Engineer: A nanobody has to trade contacts with water for a snug fit and well-placed hydrogen bonds. How can it do that on this chitin-binding type-2 domain-containing protein?

The target: MFVLFSCSASDFVCPEEDIAETQCLGPKDCLYPNPQDCNSYIQCTVNADQVTGTPVVMPCQPNNPPLQWNDDTKECDYPENSTCPTGKESNIGS

The starting binder: QVQLQESGGGLVQAGGSLRLSCAASGSIDDDDNAGWYRQAPGKQREFVAISNDDLTEYAGSVKGRFTISRDNAKNTVYLQMNSLEPEDTAVYYCNVRDSLVNYWGQGTQVTVSA

Folding the sequences together gives this model.
Amino acid sequence: MFVLFSCSASDFVCPEEDIAETQCLGPKDCLYPNPQDCNSYIQCTVNADQVTGTPVVMPCQPNNPPLQWNDDTKECDYPENSTCPTGKESNIGS
Amino acid sequence: QVQLQESGGGLVQAGGSLRLSCAASGSIDDDDNAGWYRQAPGKQREFVAISNDDLTEYAGSVKGRFTISRDNAKNTVYLQMNSLEPEDTAVYYCNVRDSLVNYWGQGTQVTVSA
């Protein structure tokens, strides 16, 4: 038997400071790690009030091997270059 | 500046098919990531499909039933939806992301009746 814990973006609160500063207009604005899935990231979309945002889980672009989020560069990258906690495990090597 | 407009939504019976279109007002590059997302009432927007010039991925719940495609000559992204189920009922949004700007459409309603 397995237990699937689905963690949606509904738990994420879009930082209003980032929305106020950028309005999420730049290509790397309002992008955040998804702690539940290294092969995705969270993008906030600005709501009609122009103050709050709605999080959307965004998959990394298709690739073989599957890519993982790098929050330092705000891009998906190979697992050895990711900032996701599972991408930093000691068995990846250095 | 690029604007996206979805069309092709509507009411369809379960088991039916629809083809959504997403017309861009500007050029879409082959290596841009084009995708479709959907939002059912009371739920958050969720991933449906994404593609670039190399690969395509689908959400597990639509894999085998939906096909994303694009026609760069027409600056249009498509979503062919077959074997529709009531659970596919949602507003469908087109998304295109290039290196500089992230674009979303306003959405098109798809309603699948039992």
């Amino acid at each position: 038997m397995f237990v699937l814990f689905s963690c949606s973006a509904s738990d994420f609160v879009c930082p209003e400071e980032d929305i106020a500063e950028t309005q999420c207009l730049g290509p790397k604005d309002c992008l955040y790690p998804n702690p539940q899935d290294c092969n995705s990231y969270i993008q906030c979309t600005v709501n009609a009030d122009q103050v709050t945002g709605t999080p959307v889980v965004m998959p990394c672009q298709p690739n073989n091997p599957p890519l993982q989020w790098n929050d330092d560069t705000k891009e998906c990258d190979y697992p050895e270059n990711s900032t996701c906690p599972t991408g930093k495990e000691s068995n990846i090597g250095s | 500046q690029v604007q996206l407009q979805e069309s092709g939504g509507g009411l369809v019976q379960a088991g039916g098919s629809l083809r959504l279109s997403c017309a861009a007002s500007g050029s879409i590059d082959d290596d841009d990531n084009a995708g479709w997302y959907r939002q059912a009432p009371g739920k958050q927007r969720e991933f449906v499909a994404i593609s670039n010039d190399d690969l395509t991925e689908y959400a597990g719940s639509v894999k085998g039933r939906f096909t994303i495609s694009r026609d760069n000559a027409k600056n249009t992204v498509y979503l062919q939806m077959n074997s529709l189920e009531p659970e596919d009922t949602a507003v469908y949004y087109c998304n295109v992301r290039d290196s500089l700007v992230n674009y979303w459409g306003q959405g098109t309603q798809v309603t699948v009746s039992a």

Analyst: Every structure and outcome here is a model's prediction, not an experimental result. The starting binder has no reliable pose. Each swap alters the template, the best binder so far, and numbering runs sequentially along each chain.

Engineer: Should I prioritize A34V, in CDR1?

Analyst: Yes, predicted binding rises, making this the template. Val34 has no stable target contact, so the effect may be indirect.

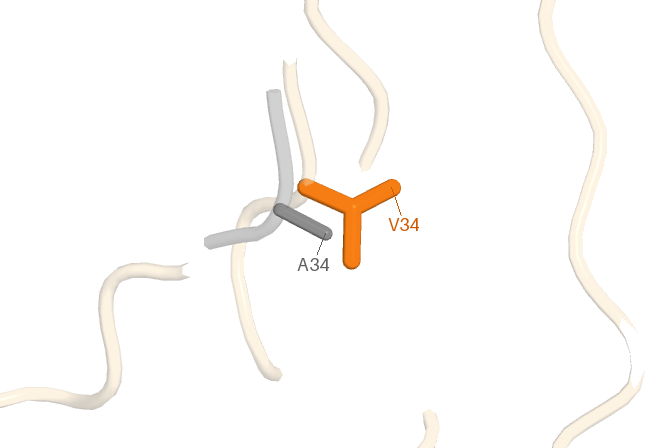
A34V, with the old side chain gray and the new orange; target residues, blue elsewhere, are too distant to draw. Throughout, dashed lines are the polar contacts of just the one model drawn; the description keeps to bonds found in a majority of the models.

Engineer: Leu55 in CDR2 rests on target Pro62 and Asn63. Arg97 in CDR3 hydrogen-bonds to target Tyr41 and the Pro59 backbone. Does L55S/R97H help or harm?

Analyst: It harms predicted binding badly, leaving no dependable pose. Lost leucine packing may contribute, but neither swap is isolated.

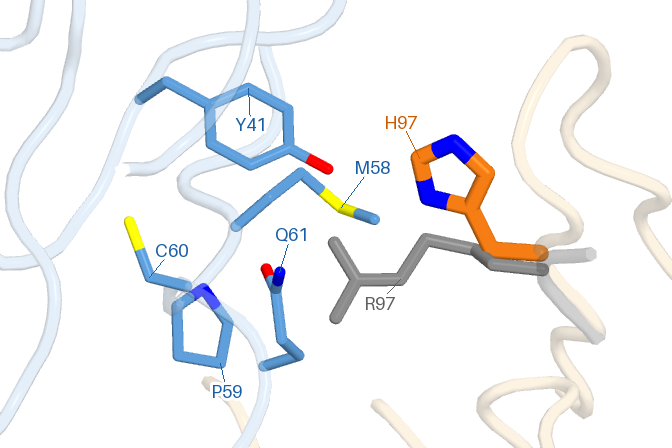
R97H overlaid on the template's pose, near target Tyr41 and Pro59.

Engineer: Asn33 grazes target Gln61 and Pro62, while Asn102 meets target Gln43. Would binding suffer with N33T/N102H?

Analyst: No, it is expected to improve, and both carry forward. Thr33 packs against target Gln61, and binder Asn52 gains target Pro62. His102 contacts target Leu31, Tyr41 and Gln43, hydrogen-bonding to the tyrosine. Its polar ring plausibly suits this partly greasy patch.

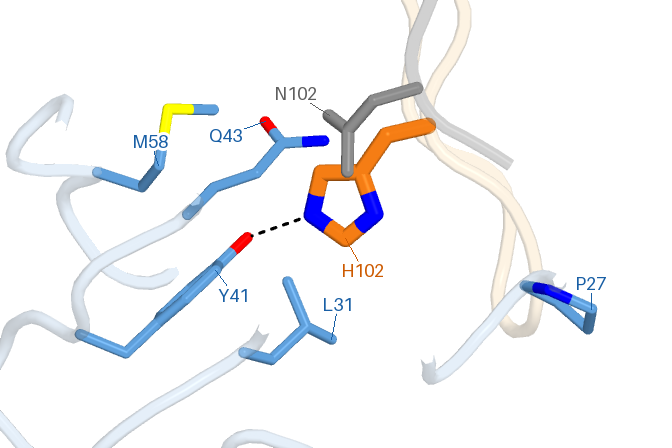
N102H near target Leu31, Tyr41 and Gln43.

Engineer: Ile50 lies against target Pro59 and Pro62, and Leu55 against target Pro62 and Asn63. Does I50W/L55T reduce the hold?

Analyst: Yes, the modelled hold drops sharply, and no clear pose emerges. Tryptophan may be too bulky, or threonine too short.

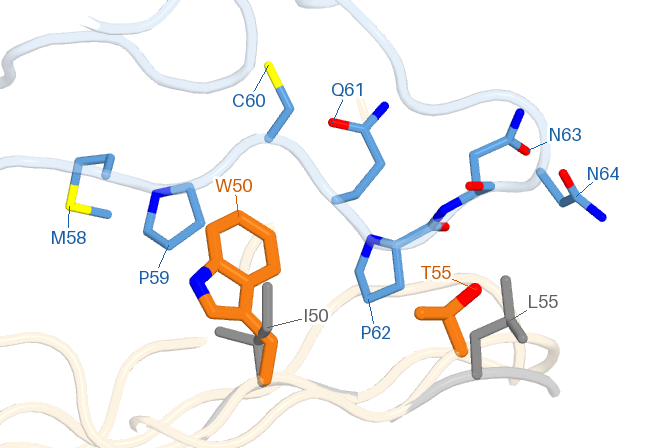
I50W/L55T overlaid on the template's pose, near target Pro59, Pro62 and Asn63.

Engineer: Ser99 has no lasting contact, and Leu100 brushes target Pro27, Lys28 and Glu75. Is S99D/L100S tolerated?

Analyst: Yes, predicted affinity even improves, giving a new template. Asp99 stays unengaged. Ser100 meets target Lys28 and hydrogen-bonds to the target's Lys74 backbone, so a small polar residue may fit more closely.

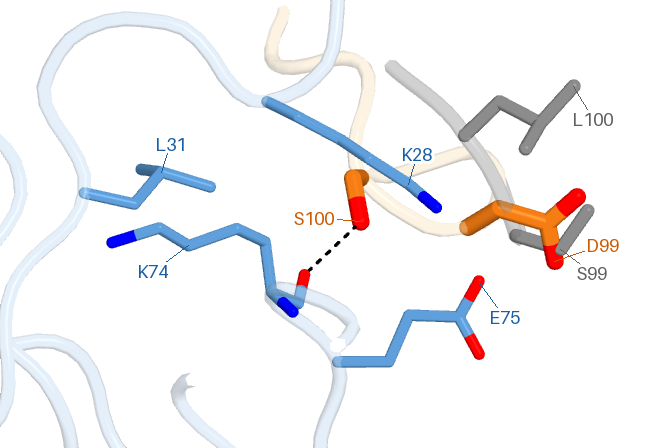
S99D/L100S near target Lys28 and Lys74.

Engineer: Arg97 and His102 both hydrogen-bond to target Tyr41. Should I prioritize R97I/H102T?

Analyst: No, computed binding falls steeply. Both replacements only skim the target, and binder Ser100 loses its contacts. Removing the histidine ring may matter, though the swaps are confounded.

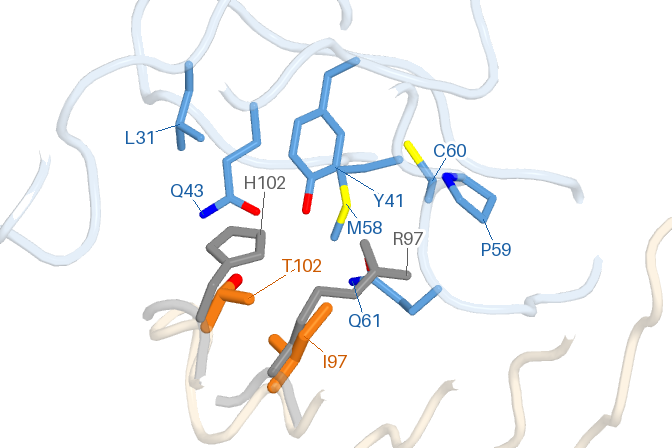
R97I/H102T near target Tyr41, Gln43 and Met58.

Engineer: Does R97P alone, replacing that partner of target Tyr41 and Pro59, help or harm?

Analyst: It greatly harms predicted binding. Pro97 makes no stable contact, and binder Ser100 and Val101 lose theirs, suggesting that proline's constrained backbone distorts CDR3.

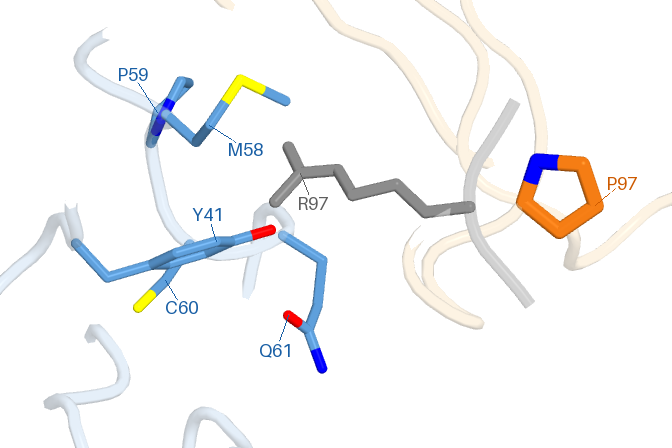
R97P near target Tyr41 and Pro59.

Engineer: Thr33 touches target Gln61, and Leu55 target Pro62 and Asn63. Would binding suffer with T33D/L55R?

Analyst: Yes, severely in the prediction, with no trustworthy pose. Either new charge could be costly to bury against this uncharged loop.

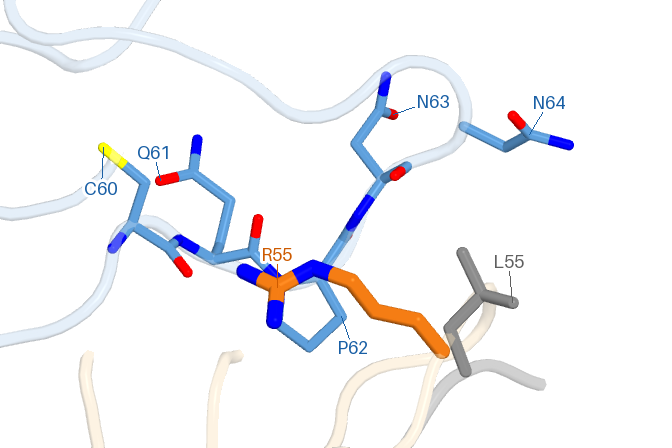
L55R overlaid on the template's pose, near target Pro62 and Asn63.

Engineer: Glu57 rests on target Pro62, while Ser100 engages target Lys28 and Lys74. Does E57M/S100L reduce the hold?

Analyst: Yes, the predicted hold weakens. Met57 keeps the proline contact, but Leu100 only brushes target Pro27 and Lys28. Serine's missing hydrogen bond is a plausible cause.

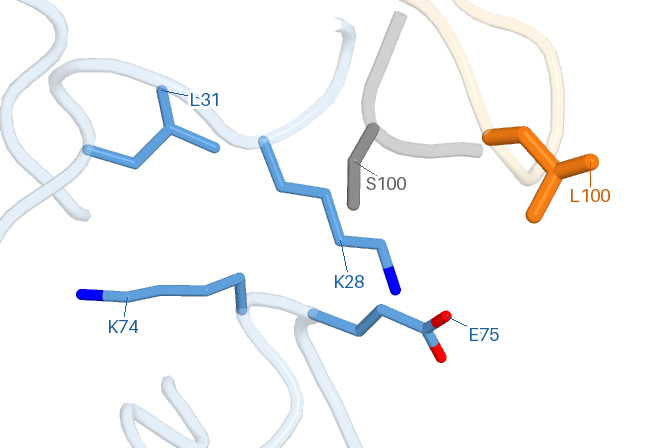
S100L near target Lys28 and Lys74.

Engineer: Ile50 covers target Pro59 and Pro62, and Thr56 grazes the latter. Is I50P/T56D tolerated?

Analyst: No, much of the predicted affinity is lost, and the pose becomes uncertain. Proline might disturb the strand entering CDR2, though aspartate could also contribute.

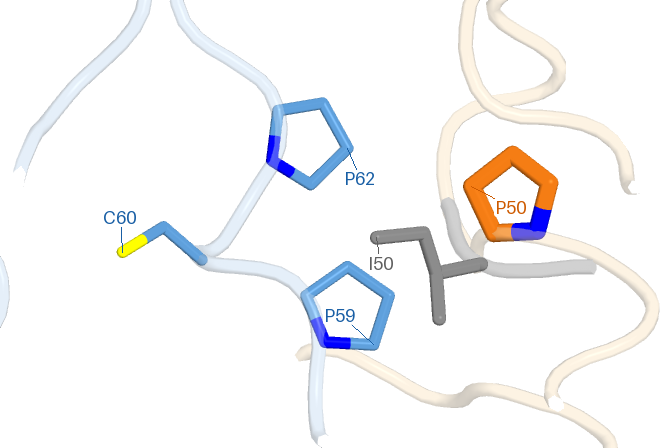
I50P overlaid on the template's pose, near target Pro59 and Pro62.

Engineer: Arg97 bonds to target Tyr41 and Pro59, and Ser100 to target Lys74. Should I prioritize R97N/S100P?

Analyst: No, modelled binding falls a long way. Asn97 scarcely reaches the tyrosine. Pro100 sits against target Pro27 and Lys28, but lacks serine's hydroxyl and may stiffen the loop unfavorably.

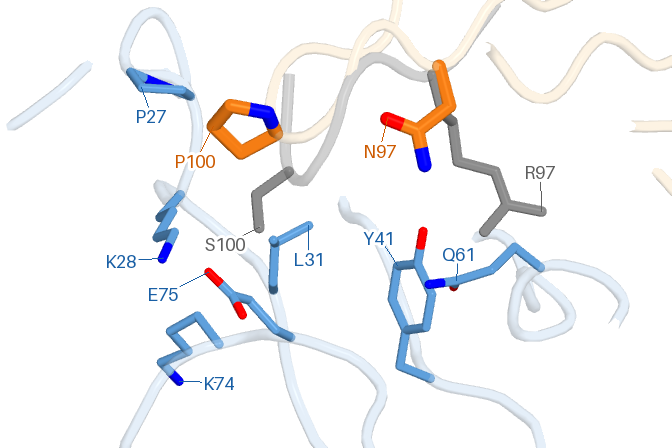
R97N/S100P near target Pro27, Lys28 and Tyr41.

Engineer: Ser51 skims target Pro62, and Val101 leans on target Pro27. Does S51T/V101G help or harm?

Analyst: It harms predicted binding heavily. Thr51 skims as before, but Gly101 hardly meets its proline. Binder Ser100 loses its contacts, and His102 its packing with target Tyr41. Glycine may loosen CDR3.

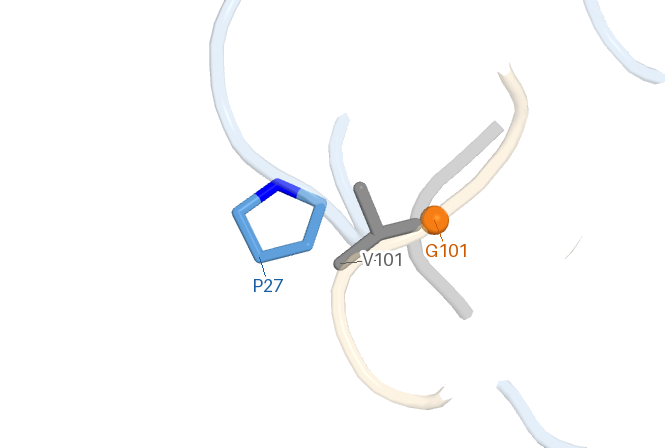
V101G near target Pro27.

Engineer: Ile50 contacts target Pro59 and Pro62, and Ser100 target Lys28 and Lys74. Would binding suffer with I50M/S100L?

Analyst: Yes, it is expected to suffer. Met50 retains both prolines. Leu100 packs against target Lys28 and Glu75 without the hydrogen bond, again suggesting serine fits better.

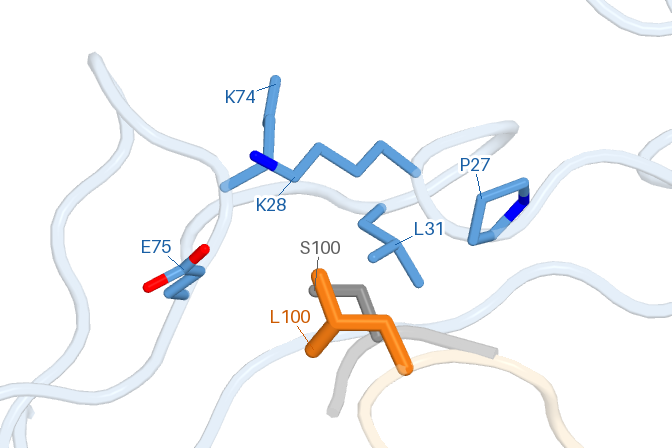
S100L near target Lys28, Lys74 and Glu75.

Engineer: Asn52 and Glu57 both touch target Pro62, with Asn52 bonding to its backbone. Does N52H/E57N reduce the hold?

Analyst: No, the computed hold becomes firmer, and this becomes the template. His52 lies against target Gln61, perhaps offering a broader face, while Asn57 only grazes target Pro62. Binder Arg97 gains packing with target Tyr41, and binder Ile50 loses target Pro59.

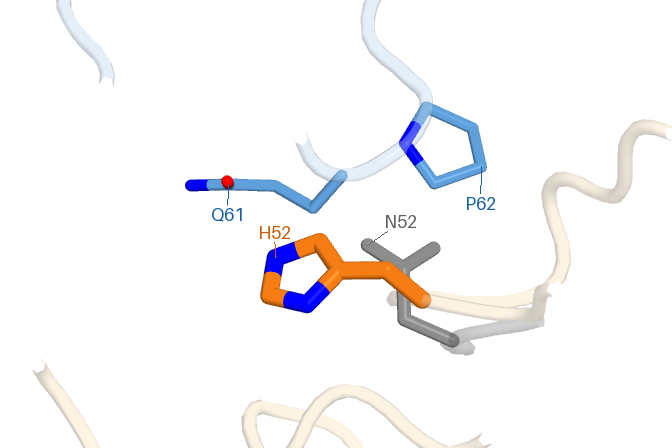
N52H near target Gln61 and Pro62.

Engineer: Leu55 spans target Pro62 and Asn63, and Asn57 grazes that proline. Is L55V/N57W tolerated?

Analyst: No, predicted affinity drops. Both new residues pack against target Pro62, but the shorter valine misses target Asn63, which may explain the loss.

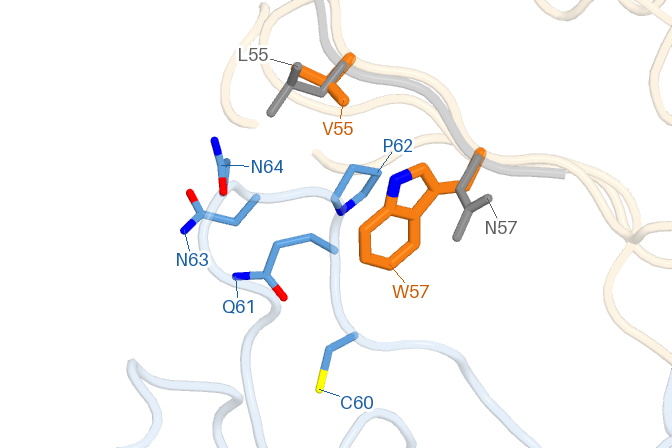
L55V/N57W near target Pro62 and Asn63.

Engineer: Asp54 has no stable contact. Arg97 keeps both hydrogen bonds and lies against target Tyr41 and Met58. Should I prioritize D54E/R97E?

Analyst: Yes, predicted binding rises, and both swaps stay. Glu54 remains unengaged and Glu97 merely brushes the tyrosine, so arginine is dispensable here. Binder Tyr37 gains target Val56, and binder Ser100 trades its bond to target Lys74 for a backbone-to-backbone bond with target Lys28. Such rearrangement may compensate.

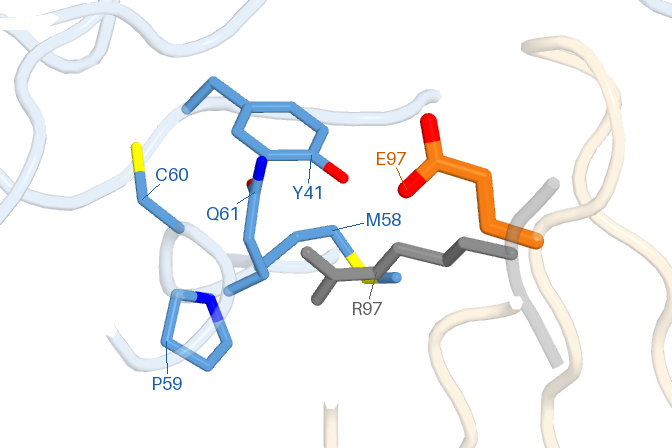
R97E near target Tyr41, Met58 and Pro59.

Engineer: His52 now covers target Gln61 and Pro62, and Asp99 skims target Pro27. Does H52N/D99V help or harm?

Analyst: It harms modelled binding greatly. Asn52 regains its bond to target Pro62, but Val99 makes no lasting contact. Binder Ser100 loses its backbone bond, and His102 its packing with target Tyr41, so Asp99 may support CDR3's shape.

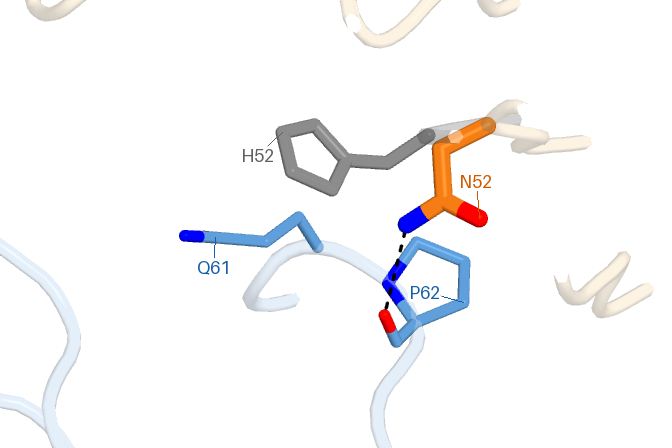
H52N near target Gln61 and Pro62.

Engineer: Glu97 brushes target Tyr41, and Asp98 has no stable partner on the target. Would binding suffer with E97I/D98K?

Analyst: No, it is predicted to improve, and both swaps are kept. Ile97 grazes target Tyr41 and Met58, while Lys98 stays unengaged, so their own contacts explain little. Binder Val101 gains target Gly26, and binder His102 regains target Leu31. With isoleucine acceptable here, H102T looks the likelier culprit in R97I/H102T, though the templates differ.

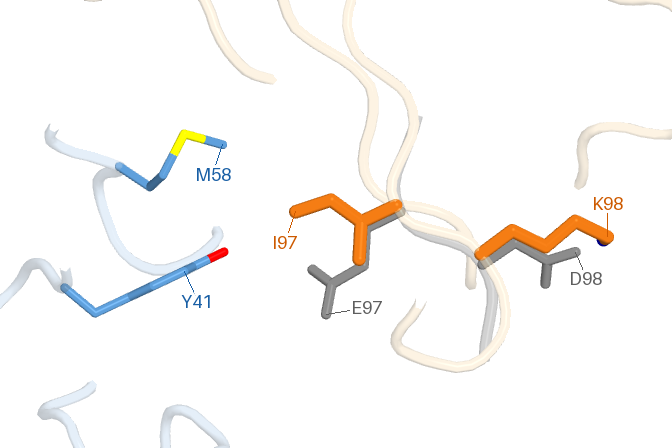
E97I/D98K near target Tyr41 and Met58.

Engineer: Which design is best overall?

Analyst: That last one, which has a confident modelled interface and is predicted to bind far better than the start: QVQLQESGGGLVQAGGSLRLSCAASGSIDDDDTVGWYRQAPGKQREFVAISHDELTNYAGSVKGRFTISRDNAKNTVYLQMNSLEPEDTAVYYCNVIKDSVHYWGQGTQVTVSA

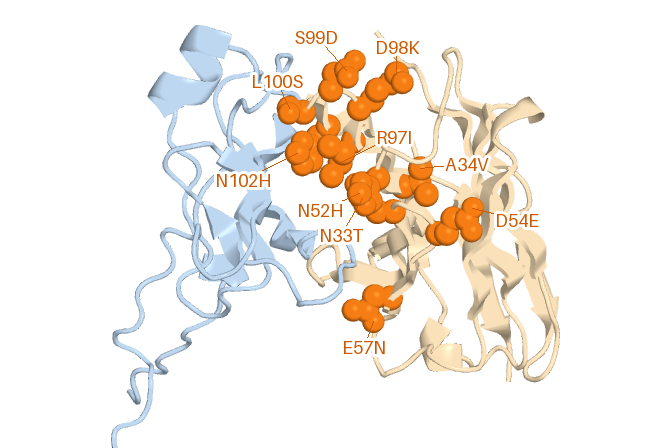
The final complex, with the target pale blue, the binder pale orange and side chains changed from the start as orange spheres.

Engineer: What does this target want from a binder?

Analyst: In CDR2, the predictions favor hydrophobic Ile50 and Leu55, plus the His52 ring, against the target's Gln61 to Asn63 loop. In CDR3, they favor small Ser100 and nonpolar Val101 along target Gly26 to Lys28, and the hydrogen-bonding ring of His102 at target Tyr41. The binder's framework aromatics Tyr37, Phe47 and Trp104 together cover target Val56, Met58 and Pro59, though no swap tests them.

Binder position 97 accepts quite different side chains depending on context, but proline is disfavored. So are designs that shorten or charge Leu55, put tryptophan or proline at 50, enlarge Ser100, strip Val101 or replace His102, although those warnings come from paired swaps.